# Reshaping a minibinder against a YaeQ family protein

The target was a YaeQ family protein from Desulfovibrionaceae. Its binding site lay mostly across beta strands, bordered by a short loop and part of a helix.

Target sequence: MKYTCTITRHSSRGTLRGKTVLRAAPGEVSWHIALKILGYILFMPHTPRIEENVGWHFKPDLAAYAPDGGVSLWVDCGNIAVRKISRVAAWLPAAAEFHILRRTVRDASLLCASARAVRRPERVHITAFDNGFVHTLADMLDATNRMEAVLDNHRLALTVTCRSGTATLHSALHRLTPASGNPARPRS

The binder had 63 residues and met the target with two helices and the loop between them.

Starting binder sequence: MTPKEKLDKLLSKAHSELWKKVDEIIKKSGGKKASLINKEGKKEFAKLLEEYLEAKKEIEKSQ

Modelled complex:
Amino acid sequence: MKYTCTITRHSSRGTLRGKTVLRAAPGEVSWHIALKILGYILFMPHTPRIEENVGWHFKPDLAAYAPDGGVSLWVDCGNIAVRKISRVAAWLPAAAEFHILRRTVRDASLLCASARAVRRPERVHITAFDNGFVHTLADMLDATNRMEAVLDNHRLALTVTCRSGTATLHSALHRLTPASGNPARPRS
Amino acid sequence: MTPKEKLDKLLSKAHSELWKKVDEIIKKSGGKKASLINKEGKKEFAKLLEEYLEAKKEIEKSQ
């Protein structure tokens, strides 16, 4: 299925407008589509591209580039193997951002625990949403969607208009990193 | 303070005031789906957003 999303994003730094088109892969679940749309919204100032081929074996769900042509942003959505986390964190240029989006705080906490032993845990930034938010958004998605987002560093309100109607959703943005608060962590 | 820093501070304050009012809408909305704002709250949110965008435009003009 093809999803067309026209997005207006308001923050304290101004208003951004963009349009993105997503095509679901065979067997791709709707909450994964929702996470990719949320990644586009959250990182809109980077002008990210969904499912961008960055010329490497591992592939991001979203990527953006610095003016020098190097990857400046890598976003993965949903499940991600710990080996991929370690490889991406090592591969990215030093200034690049690496983010992972999870549906819930529980999912993010489990990933955080699994990723504590990766090589560069300080590079890994995980964002989660309130329970049910991603699934509620996913259930609304249609072929054509207009979205108006208001966000700051801590929360998001999202109005979605599609053929079935208009709804307004909200979520906190829960941020975790596997590098934080572990004095007993093995040195590698 | 530079003119840009003053503008950013004014816009940040307006954005913070918006979120204070949105928090009240969320508290009143309560319902089966915690992420979803109810019909009355949705109307109030749309009005608040319109007011915020107008305030932002006036701040930008004055700078």

All structures and binding effects described here were predicted by computer rather than measured in a laboratory. Each variant was made from, and compared with, the best design so far, called the template.

## The helices and their connecting loop

The first variant combined Leu11 to Ser with Leu53 to His. Leu11, in the binder's first helix, had only grazed target Ser12, while Leu53, in the second, had rested against target His10. Predicted binding deteriorated sharply versus the template. The variant could not be placed reliably on the target. Trading leucines for polar residues may have weakened the interface or the packing between the helices, but neither swap could be blamed alone.

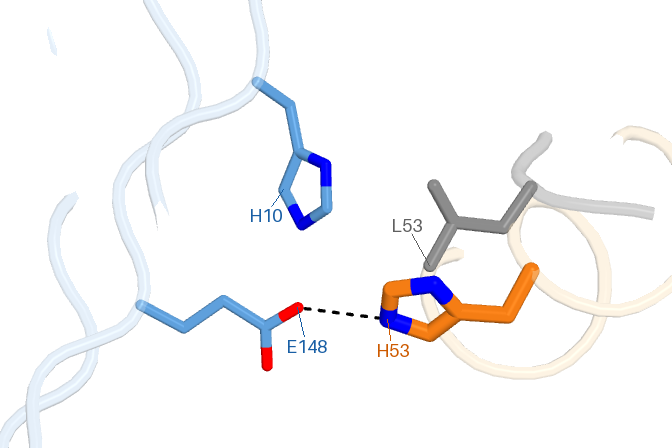
Leu53 to His near target His10 and Glu148, with the old side chain gray, the new one orange and the target's residues blue. These views use one predicted model apiece and draw its polar contacts as dashes; the discussion ignores those that don't recur across predictions.

Next, Leu36 to Pro was paired with Lys42 to Gln. Leu36, in the loop, had leaned on target Leu169; Lys42, in the second helix, had hydrogen-bonded to the backbone of target Thr166 and touched Ala167 and Thr168. This variant was expected to bind on par with the template, which was retained. Pro36 touched target Ala167 and Leu169, and Gln42 bonded to the target backbone from Thr166 to Thr168. However, binder Ser35 lost its packing against target Phe133 and its backbone bond to His170, so gains and losses may have cancelled.

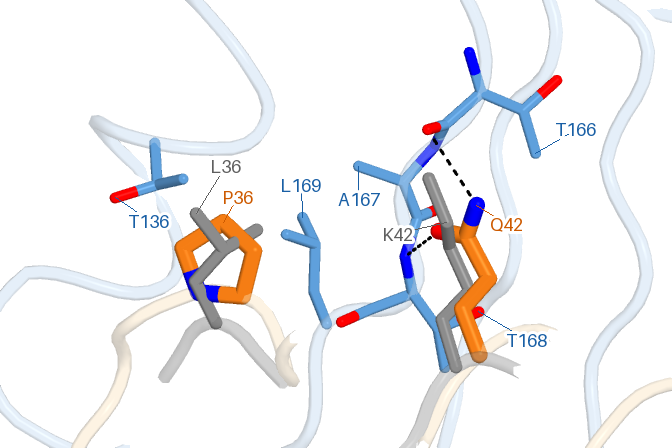
Lys42 to Gln and Leu36 to Pro, with target Thr136 and Thr166 through Leu169.

Leu36 to Asn changed only the loop residue lying against target Leu169. Against the target, this form performed worse than the template in the prediction. Asn36 still reached Leu169, but a polar amide is probably a poor partner for a hydrocarbon side chain, since it gives up water without receiving hydrogen bonds in return.

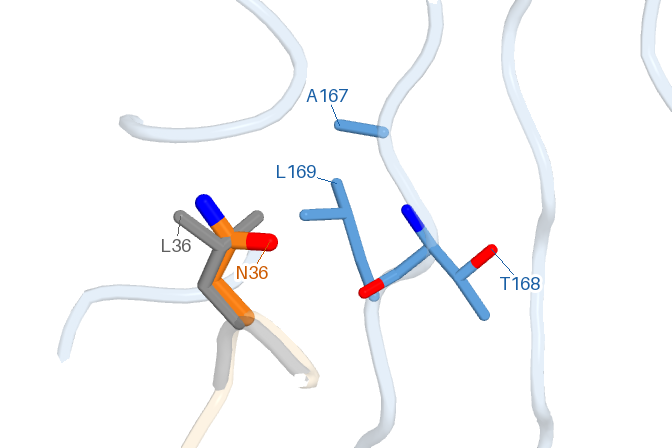
Leu36 to Asn beside target Ala167, Thr168 and Leu169.

Ile37 to Met altered the next loop residue, which had shared a backbone hydrogen bond with target Thr168 and nestled against Thr168 and His170. As modelled, the binder was about as tight as the template, and the swap was not kept. Met37 preserved those contacts, suggesting that another sizeable nonpolar side chain could do the same job. New contacts from binder Leu18 to target Val150 and binder Tyr52 to target His10 brought no evident benefit.

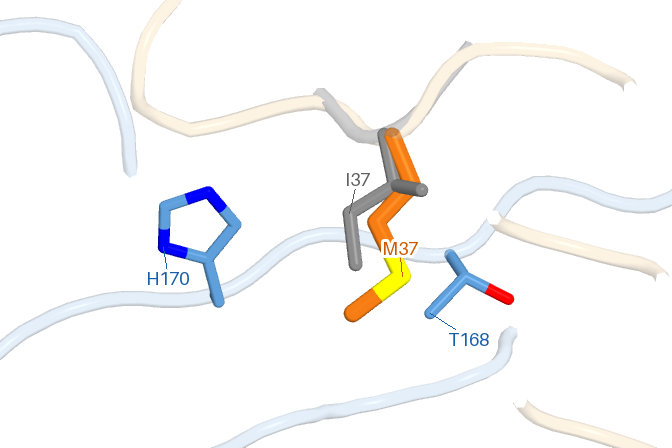
Ile37 to Met with target Thr168 and His170.

Ile37 to Ala, at that same contact with target Thr168 and His170, came with Tyr52 to Arg, at a second-helix position that had brushed target His10 and Ser11. With these swaps made, binding was predicted to be severely compromised. No dependable bound arrangement emerged. Alanine may have left the loop poorly supported, or arginine may have brought charge into an unsuitable place.

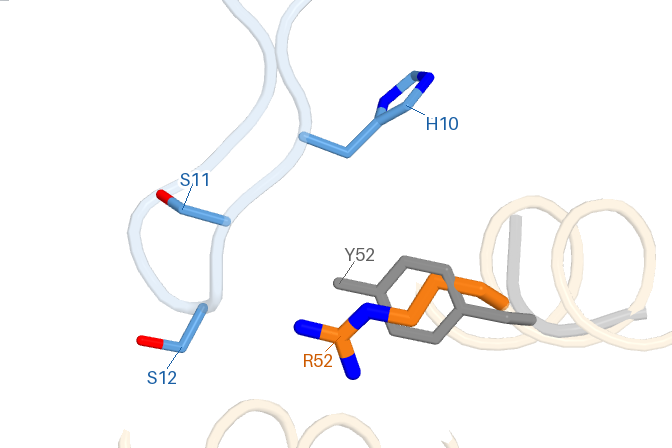
Tyr52 to Arg near target His10, Ser11 and Ser12, with the variant laid onto the earlier design's pose.

Ser35 to Glu replaced a loop residue that had touched target Phe133, hydrogen-bonded to its backbone and paired backbone to backbone with His170. Computed binding fell far below that of the template. The binder's position became uncertain. A plausible explanation was that a charged carboxylate fitted badly so close to the target's backbone and an aromatic ring.

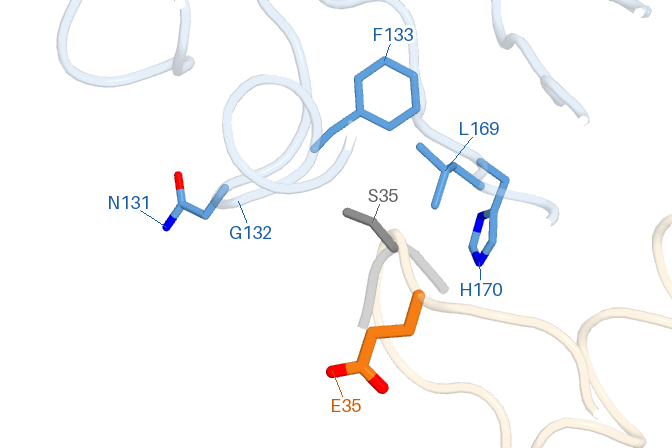
Ser35 to Glu among target Asn131, Gly132, Phe133, Leu169 and His170.

Asp23 to Trp was then combined with Leu36 to Asn. Asp23, in the first helix, had formed a salt bridge with target Arg155, and Leu36 had touched target Leu169. The variant was predicted to show much weaker binding than the template. It yielded no trustworthy complex. Because Asn36 alone had cost less, the swap at position 23 probably added to the damage, through the lost charge pair or tryptophan's bulk.

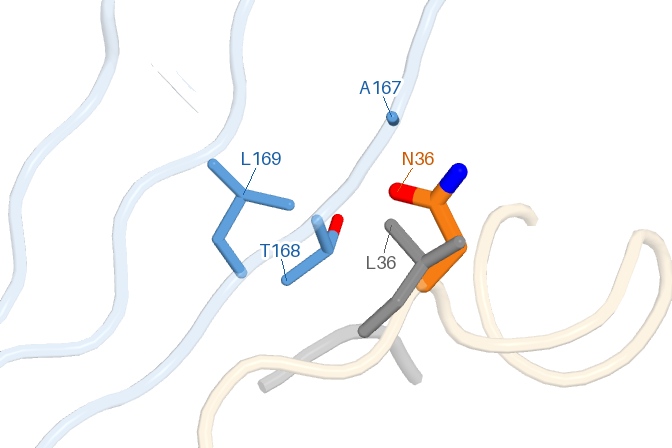
The Leu36 to Asn swap near target Ala167, Thr168 and Leu169.

## The helical face and the target's Ser11 to Thr15 segment

Trp19 to His and Phe45 to His changed an aromatic residue in each helix. Trp19 had covered target Val150, Arg155, Leu156 and Ala157, and Phe45 had lain against Ala157 and Thr168. In the model, this form performed far worse than the template. No convincing placement was found. Smaller, more polar histidines probably covered this largely nonpolar patch poorly, although their separate effects remained unknown.

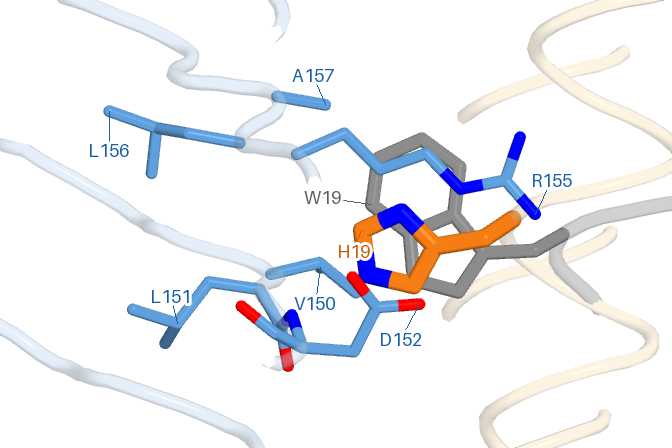
Trp19 to His over target Val150, Arg155, Leu156 and Ala157, with the variant superimposed on the earlier design's pose.

Leu53 to Met revisited the second helix's contact with target His10. The binder was computed to be on par with the template, which stayed unchanged. Met53 still touched His10, while binder Leu18 gained contact with target Val150 and binder Lys42 lost its packing against target Thr168. Methionine's similar size and nonpolar character apparently made it an adequate substitute.

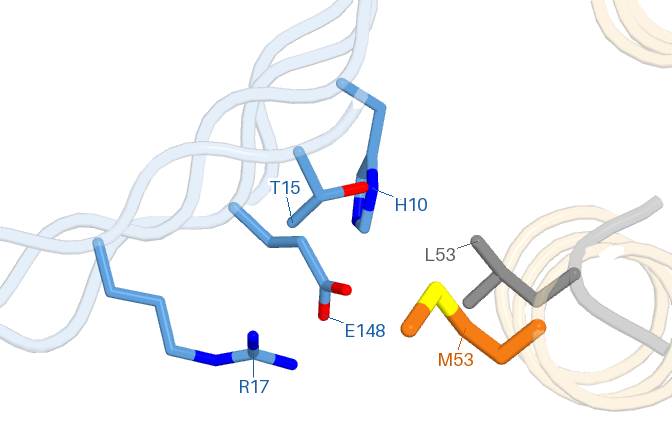
Leu53 to Met with target His10, Thr15, Arg17 and Glu148.

Glu60 to Arg reversed a charge near the end of the second helix, where the glutamate had made no lasting target contact. With this swap, binding was expected to improve, and the variant became the template. Arg60 lightly touched target Arg13 and Gly14, and binder Lys56 moved its hydrogen bond from target Thr15 to the backbone of Ser11. Arginine's long reach and hydrogen-bond donors may have suited the exposed loop backbone, though such light contacts did not fully explain the gain.

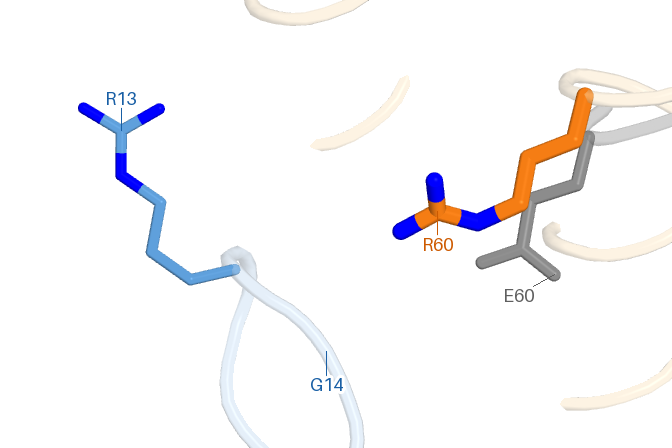
Glu60 to Arg beside target Arg13 and Gly14.

His15 to Asn came together with Ile37 to Leu. His15, in the first helix, had touched target Ser11 and Ser12 and bonded to the backbone of Leu151; Ile37 had held target Thr168 and His170. Predicted binding improved over the template, and both swaps were carried forward. Asn15 hydrogen-bonded to target Asp152, while Leu37 kept the isoleucine's contacts. An amide is a good donor to a carboxylate, so the new bond may have helped, but a better fit of leucine could also have contributed.

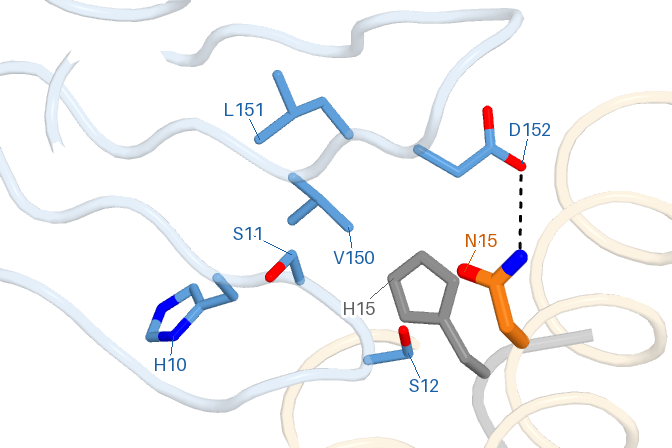
His15 to Asn among target Ser11, Ser12, Leu151 and Asp152.

Tyr52 to His and Leu53 to Tyr changed neighbors in the second helix. In this template, Tyr52 had skimmed target Ser11, Ser12 and Val150, and Leu53 had sat against His10. The variant was predicted to show far weaker binding than the template. Its bound position could not be established. Position 53 had accepted methionine, whereas both variants with a ring there fared badly, hinting at a preference for aliphatic side chains. Each also carried another swap, however, which left that reading tentative.

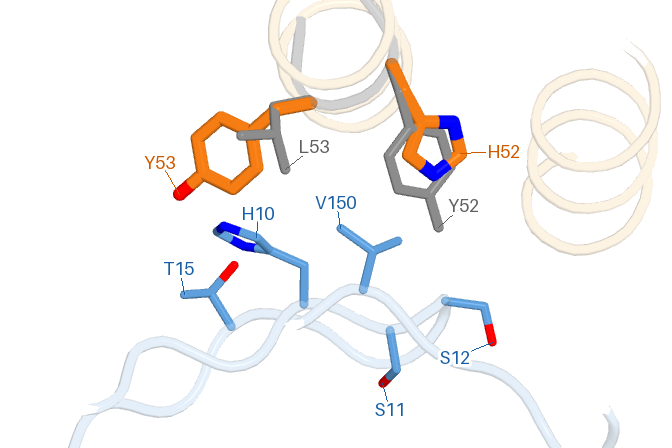
Leu53 to Tyr and Tyr52 to His near target His10, Ser11, Ser12 and Val150, with the variant laid onto the earlier design's pose.

## The rims of the interface

Binder Ser12 to Asp was paired with Leu36 to Val. The serine, in the first helix, had lacked a steady partner, while Leu36 had touched target Thr136 and Leu169. Against the target, this form was predicted to perform better than the template, and took its place. Asp12 formed a salt bridge with target Arg13, as did the binder's unchanged Asp8, and Val36 kept the nonpolar contact with Leu169. Acidic residues one helical turn apart plausibly made a good cradle for the arginine, although the valine's share was not isolated.

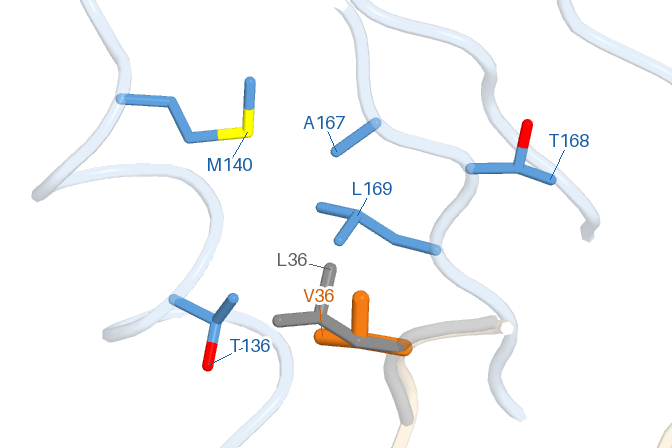
Leu36 to Val with target Thr136, Met140 and Leu169.

Ser35 to Leu replaced the loop residue that lay against target Phe133 and shared a backbone bond with His170. The binder was expected to be about as tight as the template, so serine stayed. Leu35 made only glancing contact with target Thr168, Leu169 and His170, while binder Val36 lost its contact with Leu169 and binder Leu37 with His170. These losses did not explain the steady outcome. Still, tolerance of leucine suggested that glutamate's earlier trouble came more from charge than size, albeit in a different template.

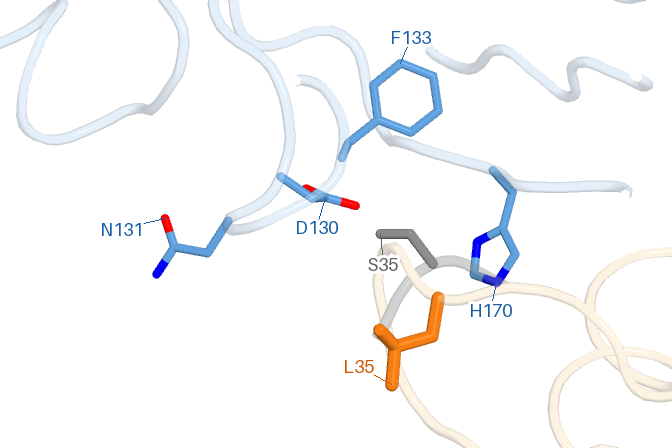
Ser35 to Leu near target Asp130, Asn131, Phe133 and His170.

Ile26 to Val was combined with Lys33 to Trp. Ile26, in the first helix, had pressed against target His170, and Lys33, in the loop, had no persistent target contact. With both swaps in place, binding was predicted to be compromised, and neither was kept. Val26 still touched His170, Trp33 met target Asp130, and binder Trp19 gained contacts with target Leu151 and Asp152. Meanwhile, binder Asn15 lost its bond to Asp152, and binder Ser35 and Leu37 lost their packing against Phe133 and His170, respectively. The swaps may have shifted the binder, trading useful contacts for poorer ones.

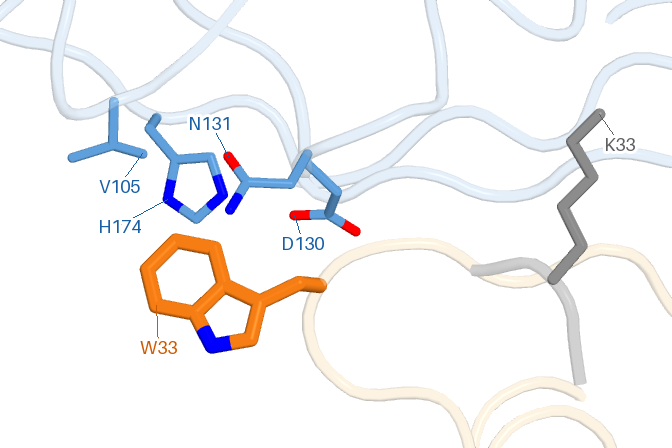
Lys33 to Trp near target Val105, Asp130, Asn131 and His174, with the old binder laid onto the new pose.

## The whole interface

The best design carried Ser12 to Asp, His15 to Asn, Leu36 to Val, Ile37 to Leu and Glu60 to Arg. Its predicted binding was far better than that of the starting design, and its interface was modelled with confidence.

Final binder sequence: MTPKEKLDKLLDKANSELWKKVDEIIKKSGGKKASVLNKEGKKEFAKLLEEYLEAKKEIRKSQ

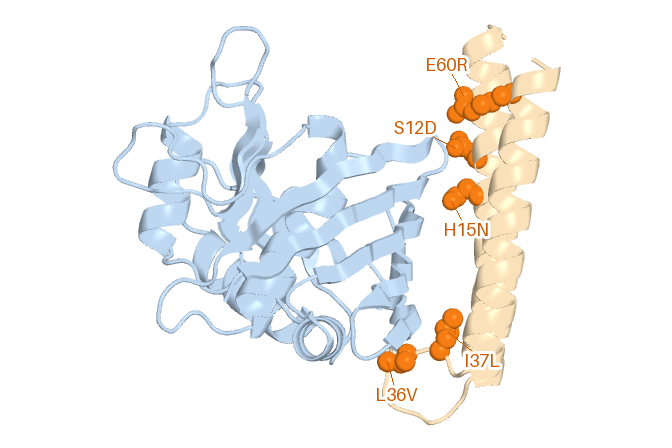
The final complex, with the target pale blue, the binder pale orange and the side chains that differ from the start shown as orange spheres.

At the center, the predictions favored large nonpolar side chains over the target's strands: binder Trp19 and Phe45 around target Ala157, Leu49 against target Val150, and leucine or methionine at position 53 against target His10. In the binder's loop, they favored backbone hydrogen bonds from positions 35 and 37 to target His170 and Thr168, an uncharged residue at 35, a nonpolar one at 36, and leucine, isoleucine or methionine at 37.

Around that center, the favored design matched polar partners. Binder Asp8 and Asp12 paired with target Arg13, Asp23 with target Arg155, and Asn15 with target Asp152, while Lys56 and Arg60 bonded to the target backbone at Ser11 and Arg13.

The clearest things to avoid were glutamate at binder position 35 and asparagine at 36. With less certainty about individual swaps, the predictions also disfavored tryptophan at 23, histidines in place of the central aromatics, rings at 53, and the pairings of Ala37 with Arg52 and Val26 with Trp33.